Computed effects of sequential mutations in a 94-residue minibinder against stage III sporulation protein AH

The target is stage III sporulation protein AH from Terribacillus, possibly represented here by a single domain. Structures and binding effects alike are computed by a prediction model that judges the interface; none is measured.

Target sequence: MFEIIETDILAEAYESLMERLCDVCDTFTFAVLPKKMMGQKQTLHTLLESLEPYLKKIEYTNGTRANLFQAHISVPNYYYHFNKESLRLIVDAADSLFYWQQPLLPEDISFLRKDKEYFTMNAHEGYAMLFAEDRYVLELGGTKWSRTN

Starting binder sequence: MEELLKELIEKVRKEVLKYYPNAKDKVDEFEKKAKEVGYKSFKEVKKLIREFLKNFDDVLSYRVGRSLINLIMLKRGVKPDEDPEKVVKELEEQ

In silico complex, binder last:
């Protein structure tokens, strides 16, 4: 059962979403588009440095999403242990869910549960998807978000 | 199958025109080729999309590619444990 998030999730709601995702997911991932493709600001580099202790692997494919429509493009995908410490870092890095776009931040942060995609986004499109049986992660403290199905 | 392929084509159109508004004629031609395939072969429409996206910059191609995969997974109603590569392979074999 899927739910579509069409509105950006800001500030305290963003923090609550990240906290709830950390309850169910063990890994987060994002892409870092090479400098020759797109610029990278210092905020991105500072974040990567801070996250280094939690790095699991780097793959030059979308591990759970194969590059089926752009096979000639290879970008590094960084995978991180998602725990109380790394949670704080990704909460502090962004003002909102759809802020996860280069050049300021890495592209399209996503969350995995046992190597399977649980929550992902197209931040440039303002669109997110939840691959869950229930709405637990979407019940954001006092604020309720509309979704389209 | 037909509905899915039409949605993928529409997504490509919207994304390309958002960043390349002057590409309307090229997008219209691409859509005509997709209609000629008849929206029955995922493999053939995927090939058309891949060839079309090569005409644009790598950032657009990357972002659109992710959008298309996410749309496929959503429309199939896949669960957290389903693999996108397997899903696409199954579609290509239909």

The starting design is a helical minibinder whose fourth helix supplies most of the predicted interface. Binder Leu68, Ile69 and Ile72 lie against target Phe69, in an exposed loop that also contains target Leu68. Binder Lys46, Ile49 and Arg50, on helix 3, approach the same loop. Charged groups frame this greasy centre: binder Arg63 pairs with target Glu107, Arg66 with Asp108, and Lys11 with Glu125. In each paragraph below, a candidate is compared with the parent sequence, meaning the best design up to that point.

1. The first candidate carries two helix 4 mutations, arginine 66 to lysine and asparagine 70 to phenylalanine. In the parent sequence, Arg66 forms a salt bridge with target Asp108 and hydrogen bonds to Thr120 and the backbone of Met121, while Asn70 hydrogen-bonds to target Arg65 and Asn122. Adding this pair to the binder should, by prediction, make binding no different, and the parent sequence is retained. Lys66 keeps the salt bridge but loses the hydrogen bonds; Phe70 packs against target Thr120, Met121, Asn122, Tyr127 and Met129. Added nonpolar contact may offset the lost polar contacts.

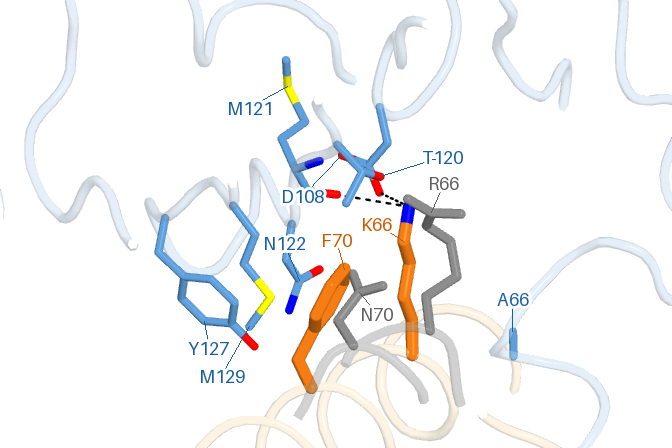
Close-up of arginine 66 to lysine and asparagine 70 to phenylalanine, with the old side chains in gray, the new ones in orange and target residues, including Asp108, Met121 and Tyr127, in blue. The close-ups each come from a single predicted structure, whose polar contacts are dashed; the text goes by what most predictions agree on, which may be fewer bonds.

2. The next candidate combines valine 59 to isoleucine with tyrosine 62 to phenylalanine, both on helix 4. Val59 packs against target Leu33, Met37 and Met38, and Tyr62 against target Leu33 and Val75. Together, the mutations are predicted to make binding much weaker, so neither is kept. The model finds no reliable placement for this variant, leaving no new contacts to interpret. The two effects cannot be separated, and the cause remains open.

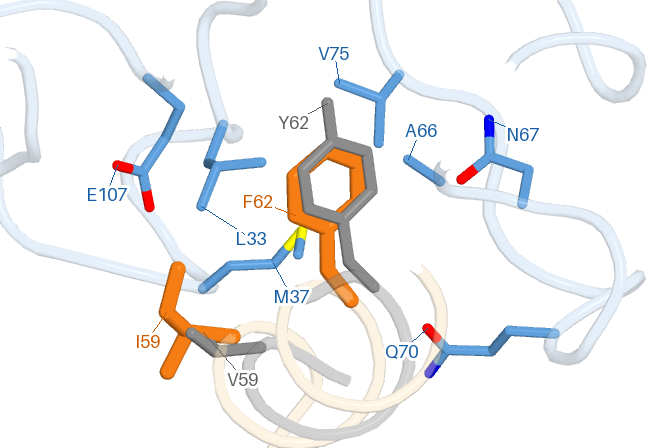
Close-up of valine 59 to isoleucine and tyrosine 62 to phenylalanine, with target residues including Leu33, Met37 and Val75.

3. Here tyrosine 62 to threonine is tested alone. The tyrosine again starts out packed against target Leu33 and Val75. Introduced into this binder, the mutation is predicted to be a large setback for binding, and the parent sequence stands. Once more the binder is not placed with confidence, so contacts cannot explain the result. Threonine is much smaller than tyrosine, and lost nonpolar surface may contribute in this sequence.

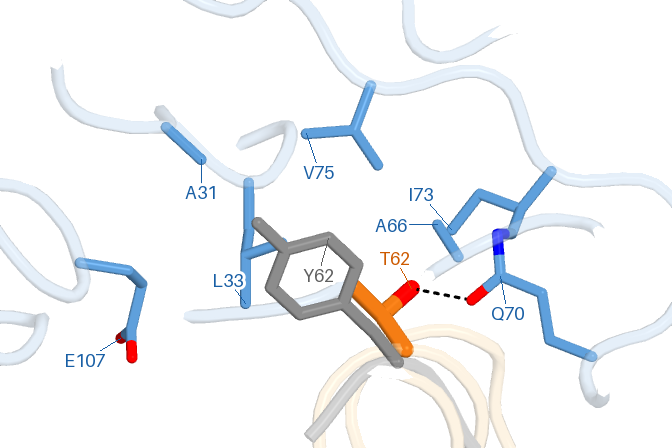
Close-up of tyrosine 62 to threonine, with target residues including Leu33, Ile73 and Val75.

4. This candidate has three mutations: glutamate 15 to glycine, tyrosine 62 to leucine and asparagine 70 to glutamine. Glu15, on helix 1, hydrogen-bonds to target His124 but sits near the like-charged Glu125; Tyr62 and Asn70 have the contacts already described. Of the two, the parent sequence and the triple variant, the better predicted binder of the target is neither, and the parent sequence carries on. Gly15 makes no steady contact. Leu62 packs against target Met37 and Ile73, and Gln70 hydrogen-bonds to Asn122 and Tyr127. Losing the hydrogen bond at position 15 also removes a nearby like charge, which may help to balance the change.

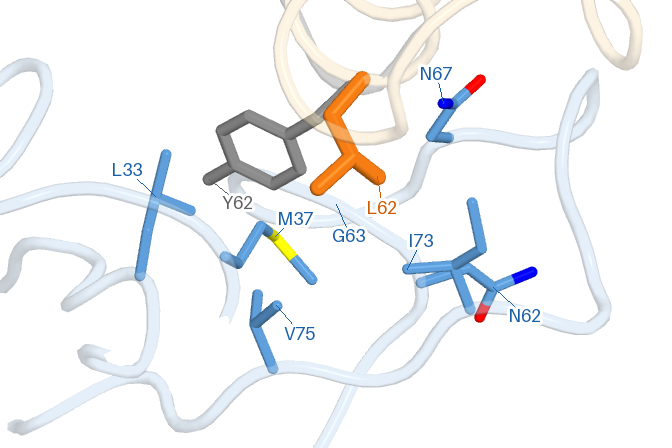
Close-up of tyrosine 62 to leucine, with target residues including Leu33, Met37 and Ile73.

5. Leucine 68 to methionine, on helix 4, is paired with proline 80 to isoleucine, in the loop before helix 5. Leu68 packs against target Phe69 and Pro80 against target Phe131. Adding both to the binder should make binding weaker, according to the prediction, and neither is carried forward. Met68 still reaches Phe69, and Ile80 touches Ala132 as well as Phe131. These contacts are preserved or extended, so they do not explain the loss.

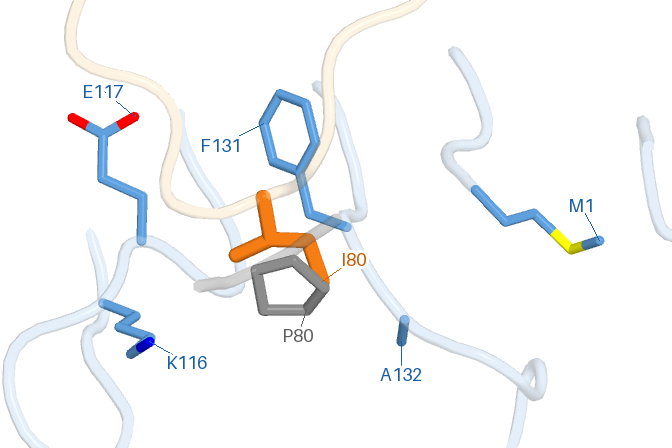
Close-up of proline 80 to isoleucine, with target residues including Lys116, Phe131 and Ala132.

6. A single mutation, serine 61 to tyrosine, is made on helix 4. Ser61 lies at the edge of the interface, with only marginal contact to target Gln70 and Ile73. The mutation is predicted to make binding stronger, and Tyr61 enters the parent sequence. The new side chain packs against target Phe69 and Ile73, and binder Leu53 also gains contact with Phe69. Some contacts are lost, among them the hydrogen bond from binder Arg50 to the backbone of target Leu68. A large aromatic side chain probably suits this nonpolar loop better than a small polar one.

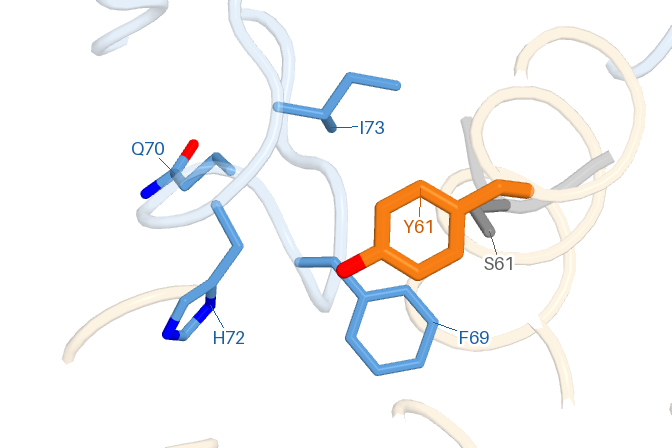
Close-up of serine 61 to tyrosine, with target residues Phe69, Gln70, His72 and Ile73.

7. With Tyr61 in place, three mutations are added: tyrosine 19 to phenylalanine on helix 1, and tyrosine 62 to threonine and asparagine 70 to phenylalanine on helix 4. Tyr19 only grazes target His124. Tyr62 packs against Leu33 and Val75, and its backbone hydrogen-bonds to target Asn67. Asn70 hydrogen-bonds to target Asn122 and packs against Met129. Introduced into this binder, the trio is predicted to be an improvement for binding, and all three mutations are carried forward. Thr62 now packs against target Met37 and Thr64 and keeps the backbone bond, while Phe70 spreads over Thr120, Met121, Asn122, Tyr127 and Met129. Phe19 has no steady contact. The broader nonpolar contact at position 70 may help, but the trio does not isolate any one contribution.

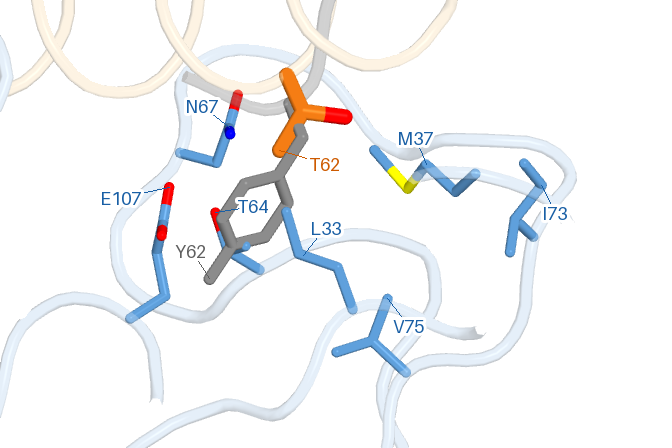
Close-up of tyrosine 62 to threonine, with target residues including Met37, Thr64 and Asn67.

8. On helix 3, lysine 46 is changed to tyrosine. Lys46 packs along target Leu68 and Phe69. Of the two, the parent sequence and the lysine 46 to tyrosine variant, the better predicted binder of the target is the parent sequence, by a wide margin, and Lys46 stays. The variant has no dependable predicted placement. The mutation exchanges a flexible, charged side chain for a bulky aromatic one, which may not fit in this position.

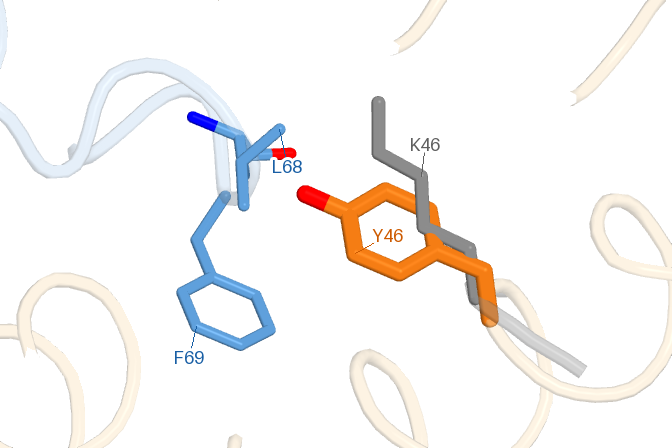
Close-up of lysine 46 to tyrosine, with target residues Leu68 and Phe69.

9. Three mutations are made together: leucine 53 to tyrosine on helix 3, threonine 62 to methionine on helix 4 and valine 88 to methionine on helix 5. Leu53 packs against target Phe69, Thr62 against target Met37 and Thr64, and Val88 against target Leu68. Adding this trio to the binder should make binding much weaker in the model's estimate, and the parent sequence is unchanged. Tyr53 makes no steady contact with the target. Met62 packs against Met37 and Gly63 and keeps the backbone bond to Asn67, while Met88 still meets Leu68. The lost contact at position 53 may contribute, but the mutations are not separated.

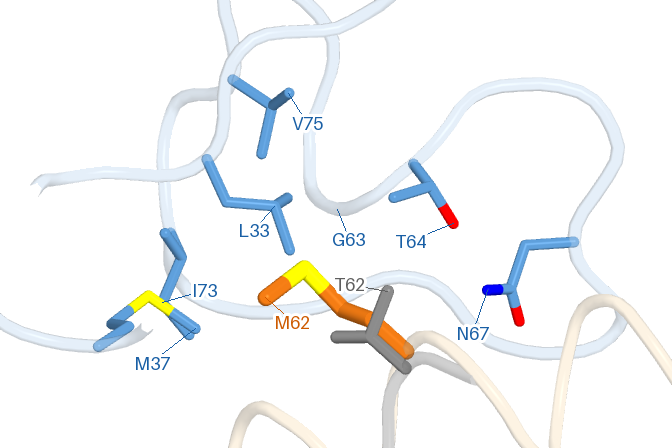
Close-up of threonine 62 to methionine, with target residues including Met37, Gly63 and Thr64.

10. Arginine 50 to lysine, on helix 3, is combined with isoleucine 69 to methionine, on helix 4. Arg50 packs against target Phe69; Ile69 packs against target Ala66, Asn67 and Leu68. The pair is predicted to make binding stronger, and both mutations join the parent sequence. Lys50 and Met69 touch the same target residues as their predecessors. Elsewhere, binder Phe19 gains contact with target His124 and Pro80 with Glu117, while Lys11 and Glu15 lose their packing against Glu125. The contacts do not clearly account for the gain.

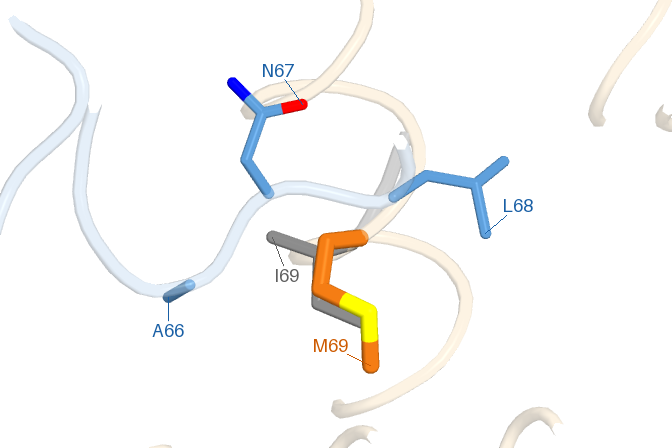
Close-up of isoleucine 69 to methionine, with target residues Ala66, Asn67 and Leu68.

11. This candidate changes lysine 50 to methionine, tyrosine 61 to phenylalanine and arginine 63 to isoleucine. Lys50 and Tyr61 both pack against target Phe69, and Tyr61 also hydrogen-bonds to the backbone of Gln70. Arg63 forms a salt bridge with target Glu107 and packs against Met38 and His124. Introduced into this binder, the trio is predicted to be a severe setback for binding, and none of it is kept. Met50 and Phe61 still pack against Phe69, but Ile63 has only slight contact with His124. Replacing a positive charge opposite Glu107 with a neutral side chain is a likely contributor.

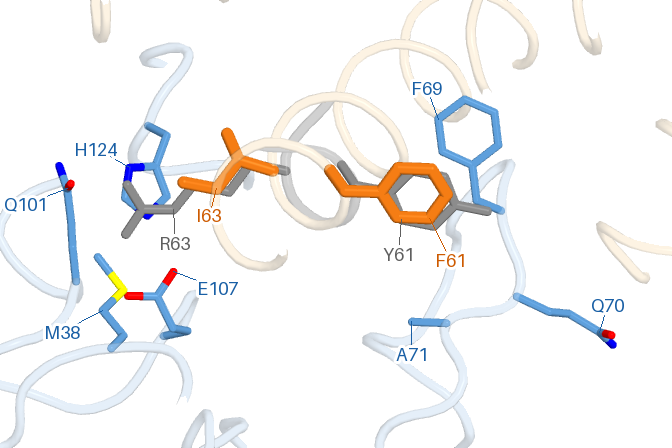
Close-up of tyrosine 61 to phenylalanine and arginine 63 to isoleucine, with target residues including Phe69, Gln70 and Glu107.

12. Isoleucine 49 to valine, arginine 66 to tyrosine and methionine 73 to leucine are introduced together. Ile49 packs against target Phe69. Arg66 has its salt bridge to Asp108 and hydrogen bonds to Thr120 and the backbones of Arg65 and Met121. Met73 has only marginal contact. Of the two, the parent sequence and this triple variant, the better predicted binder of the target is clearly the parent sequence, which is retained. The binder shifts in the predicted complex. Tyr66 packs against target Leu33, Arg65, Ala66 and Asn67, Val49 keeps Phe69, and Leu73 makes no steady contact. Loss of the positive charge facing Asp108 may matter, though the companion mutations prevent a firm assignment.

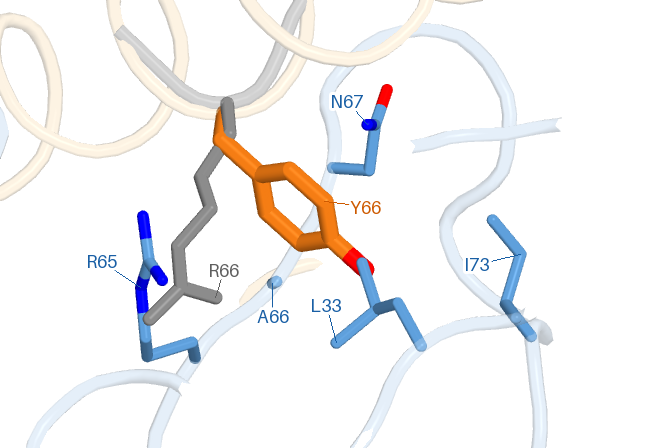
Close-up of arginine 66 to tyrosine, with the old binder laid onto the new pose and target residues including Leu33, Arg65 and Asn67.

13. Proline 80 is changed to arginine. In the parent sequence, this loop residue packs against target Glu117 and Phe131. Adding the mutation to the binder should make binding no different, as far as the model can tell, and Pro80 remains. Arg80 hydrogen-bonds to the backbones of target Arg113 and Glu117 and packs against Lys116 and Phe131, while binder Glu85 loses its hydrogen bond to target Gln70. The new bonds may be offset by that loss and by the like charge of Lys116.

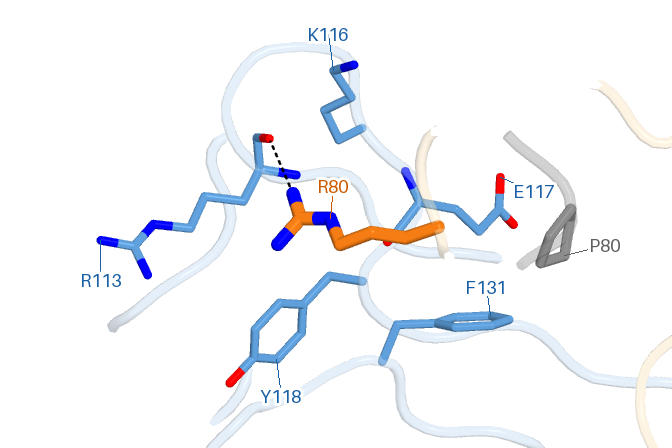
Close-up of proline 80 to arginine, with the old binder laid onto the new pose and target residues including Arg113, Lys116 and Phe131.

14. Tyrosine 61 to phenylalanine is now examined alone. Tyr61 packs against target Phe69 and hydrogen-bonds to the backbone of Gln70. The mutation is predicted to make binding no different, and the tyrosine is kept. Phe61 loses the hydrogen bond but packs against Ala71 as well as Phe69. The aromatic ring, present in both versions, is probably the more important feature here.

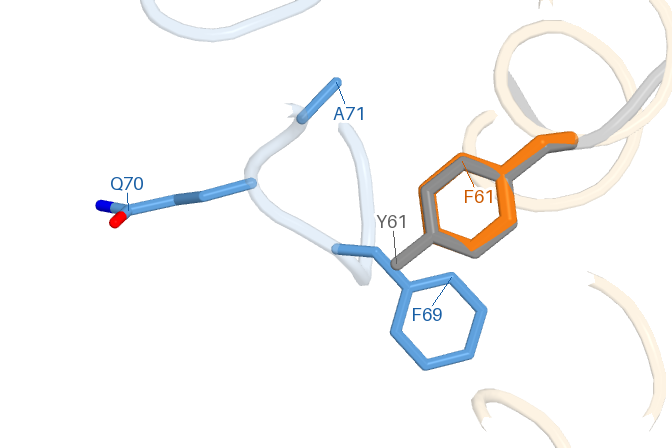
Close-up of tyrosine 61 to phenylalanine, with target residues Phe69, Gln70 and Ala71.

15. Glutamate 15 to alanine, glycine 65 to alanine and valine 78 to leucine form the next candidate. Glu15 hydrogen-bonds to target His124, Gly65 shares a backbone-to-backbone hydrogen bond with target Leu68, and Val78 has only slight contact. Introduced into this binder, the trio is predicted to be a major setback for binding, and the parent sequence is unchanged. Ala15 makes no steady contact. Ala65 keeps the backbone bond and touches Phe69, while Leu78 remains marginal. Binder Lys18 and Thr62 lose their hydrogen bonds to the target. Even a small side chain at position 65 may crowd this close contact, but the mutations are not tested separately.

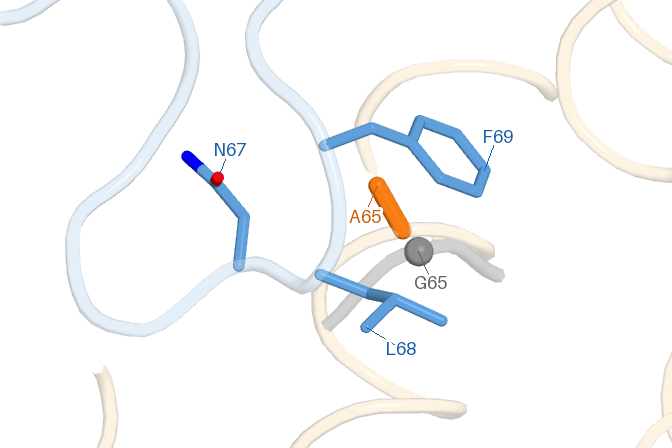
Close-up of glycine 65 to alanine, with target residues Asn67, Leu68 and Phe69.

16. Glycine 65 to tyrosine is joined by aspartate 81 to arginine. Gly65 has the same backbone bond to target Leu68, and Asp81 lies at the edge of the interface near target Lys116. Of the two, the parent sequence and the double variant, the better predicted binder of the target is the parent sequence, by a large margin. No trustworthy placement is obtained for the variant. Tyrosine adds much more bulk at position 65, and arginine puts a positive charge near Lys116; either could contribute.

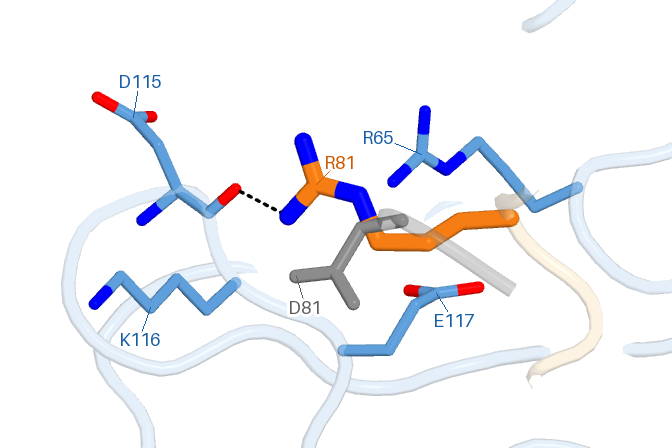
Close-up of aspartate 81 to arginine, with target residues including Asp115, Lys116 and Glu117.

The best design overall is therefore the parent sequence established by candidate 10. It differs from the starting design by tyrosine 19 to phenylalanine, arginine 50 to lysine, serine 61 to tyrosine, tyrosine 62 to threonine, isoleucine 69 to methionine and asparagine 70 to phenylalanine. It is predicted to bind far better than the starting design, with a confidently modelled interface.

Final binder sequence: MEELLKELIEKVRKEVLKFYPNAKDKVDEFEKKAKEVGYKSFKEVKKLIKEFLKNFDDVLYTRVGRSLMFLIMLKRGVKPDEDPEKVVKELEEQ

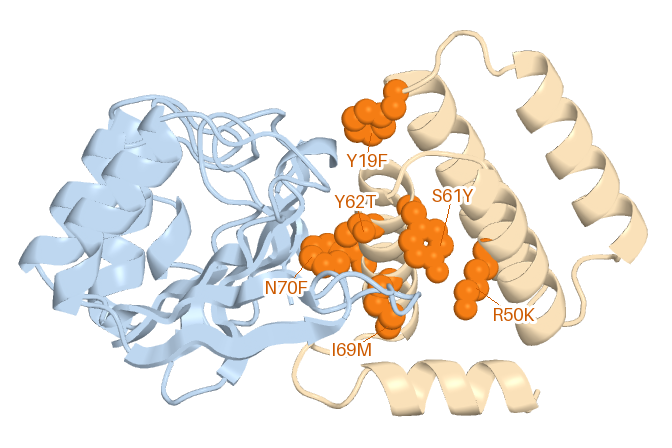
The whole final complex, with the target in pale blue, the binder in pale orange and the side chains that differ from the starting design as orange spheres.

What this target wants from a binder

The predictions favor a helix laid against the target loop around Leu68 and Phe69, with nonpolar contact at its centre and positive charge at its edges. Position 61 offers the clearest lesson: an aromatic side chain is favored over serine, and tyrosine and phenylalanine perform alike. Phenylalanine at position 70 can cover target Met121, Tyr127 and Met129, but it appears only in combinations, one neutral and one improved, so its own value is unproven. Methionine at position 69 is likewise supported only as part of an improved pair.

Positive side chains are the safer choice at positions 63 and 66, facing target Glu107 and Asp108. Lysine at 66 is tolerated in a neutral pair, whereas uncharged replacements at either position occur only in much weaker combinations. Lysine is favored over tyrosine at position 46, and lysine at position 50 belongs to an improved pair.

Glycine is best left at position 65, since both variants containing a replacement fare much worse, although neither isolates it. Position 62 depends on its surroundings: threonine alone is strongly unfavorable in the starting design, yet it belongs to an improved trio once Tyr61 is present. At the edge, proline 80 to arginine brings no predicted gain despite new hydrogen bonds. Contacts alone are an incomplete guide, and mutations that fare poorly in combination merit separate tests before they are ruled out.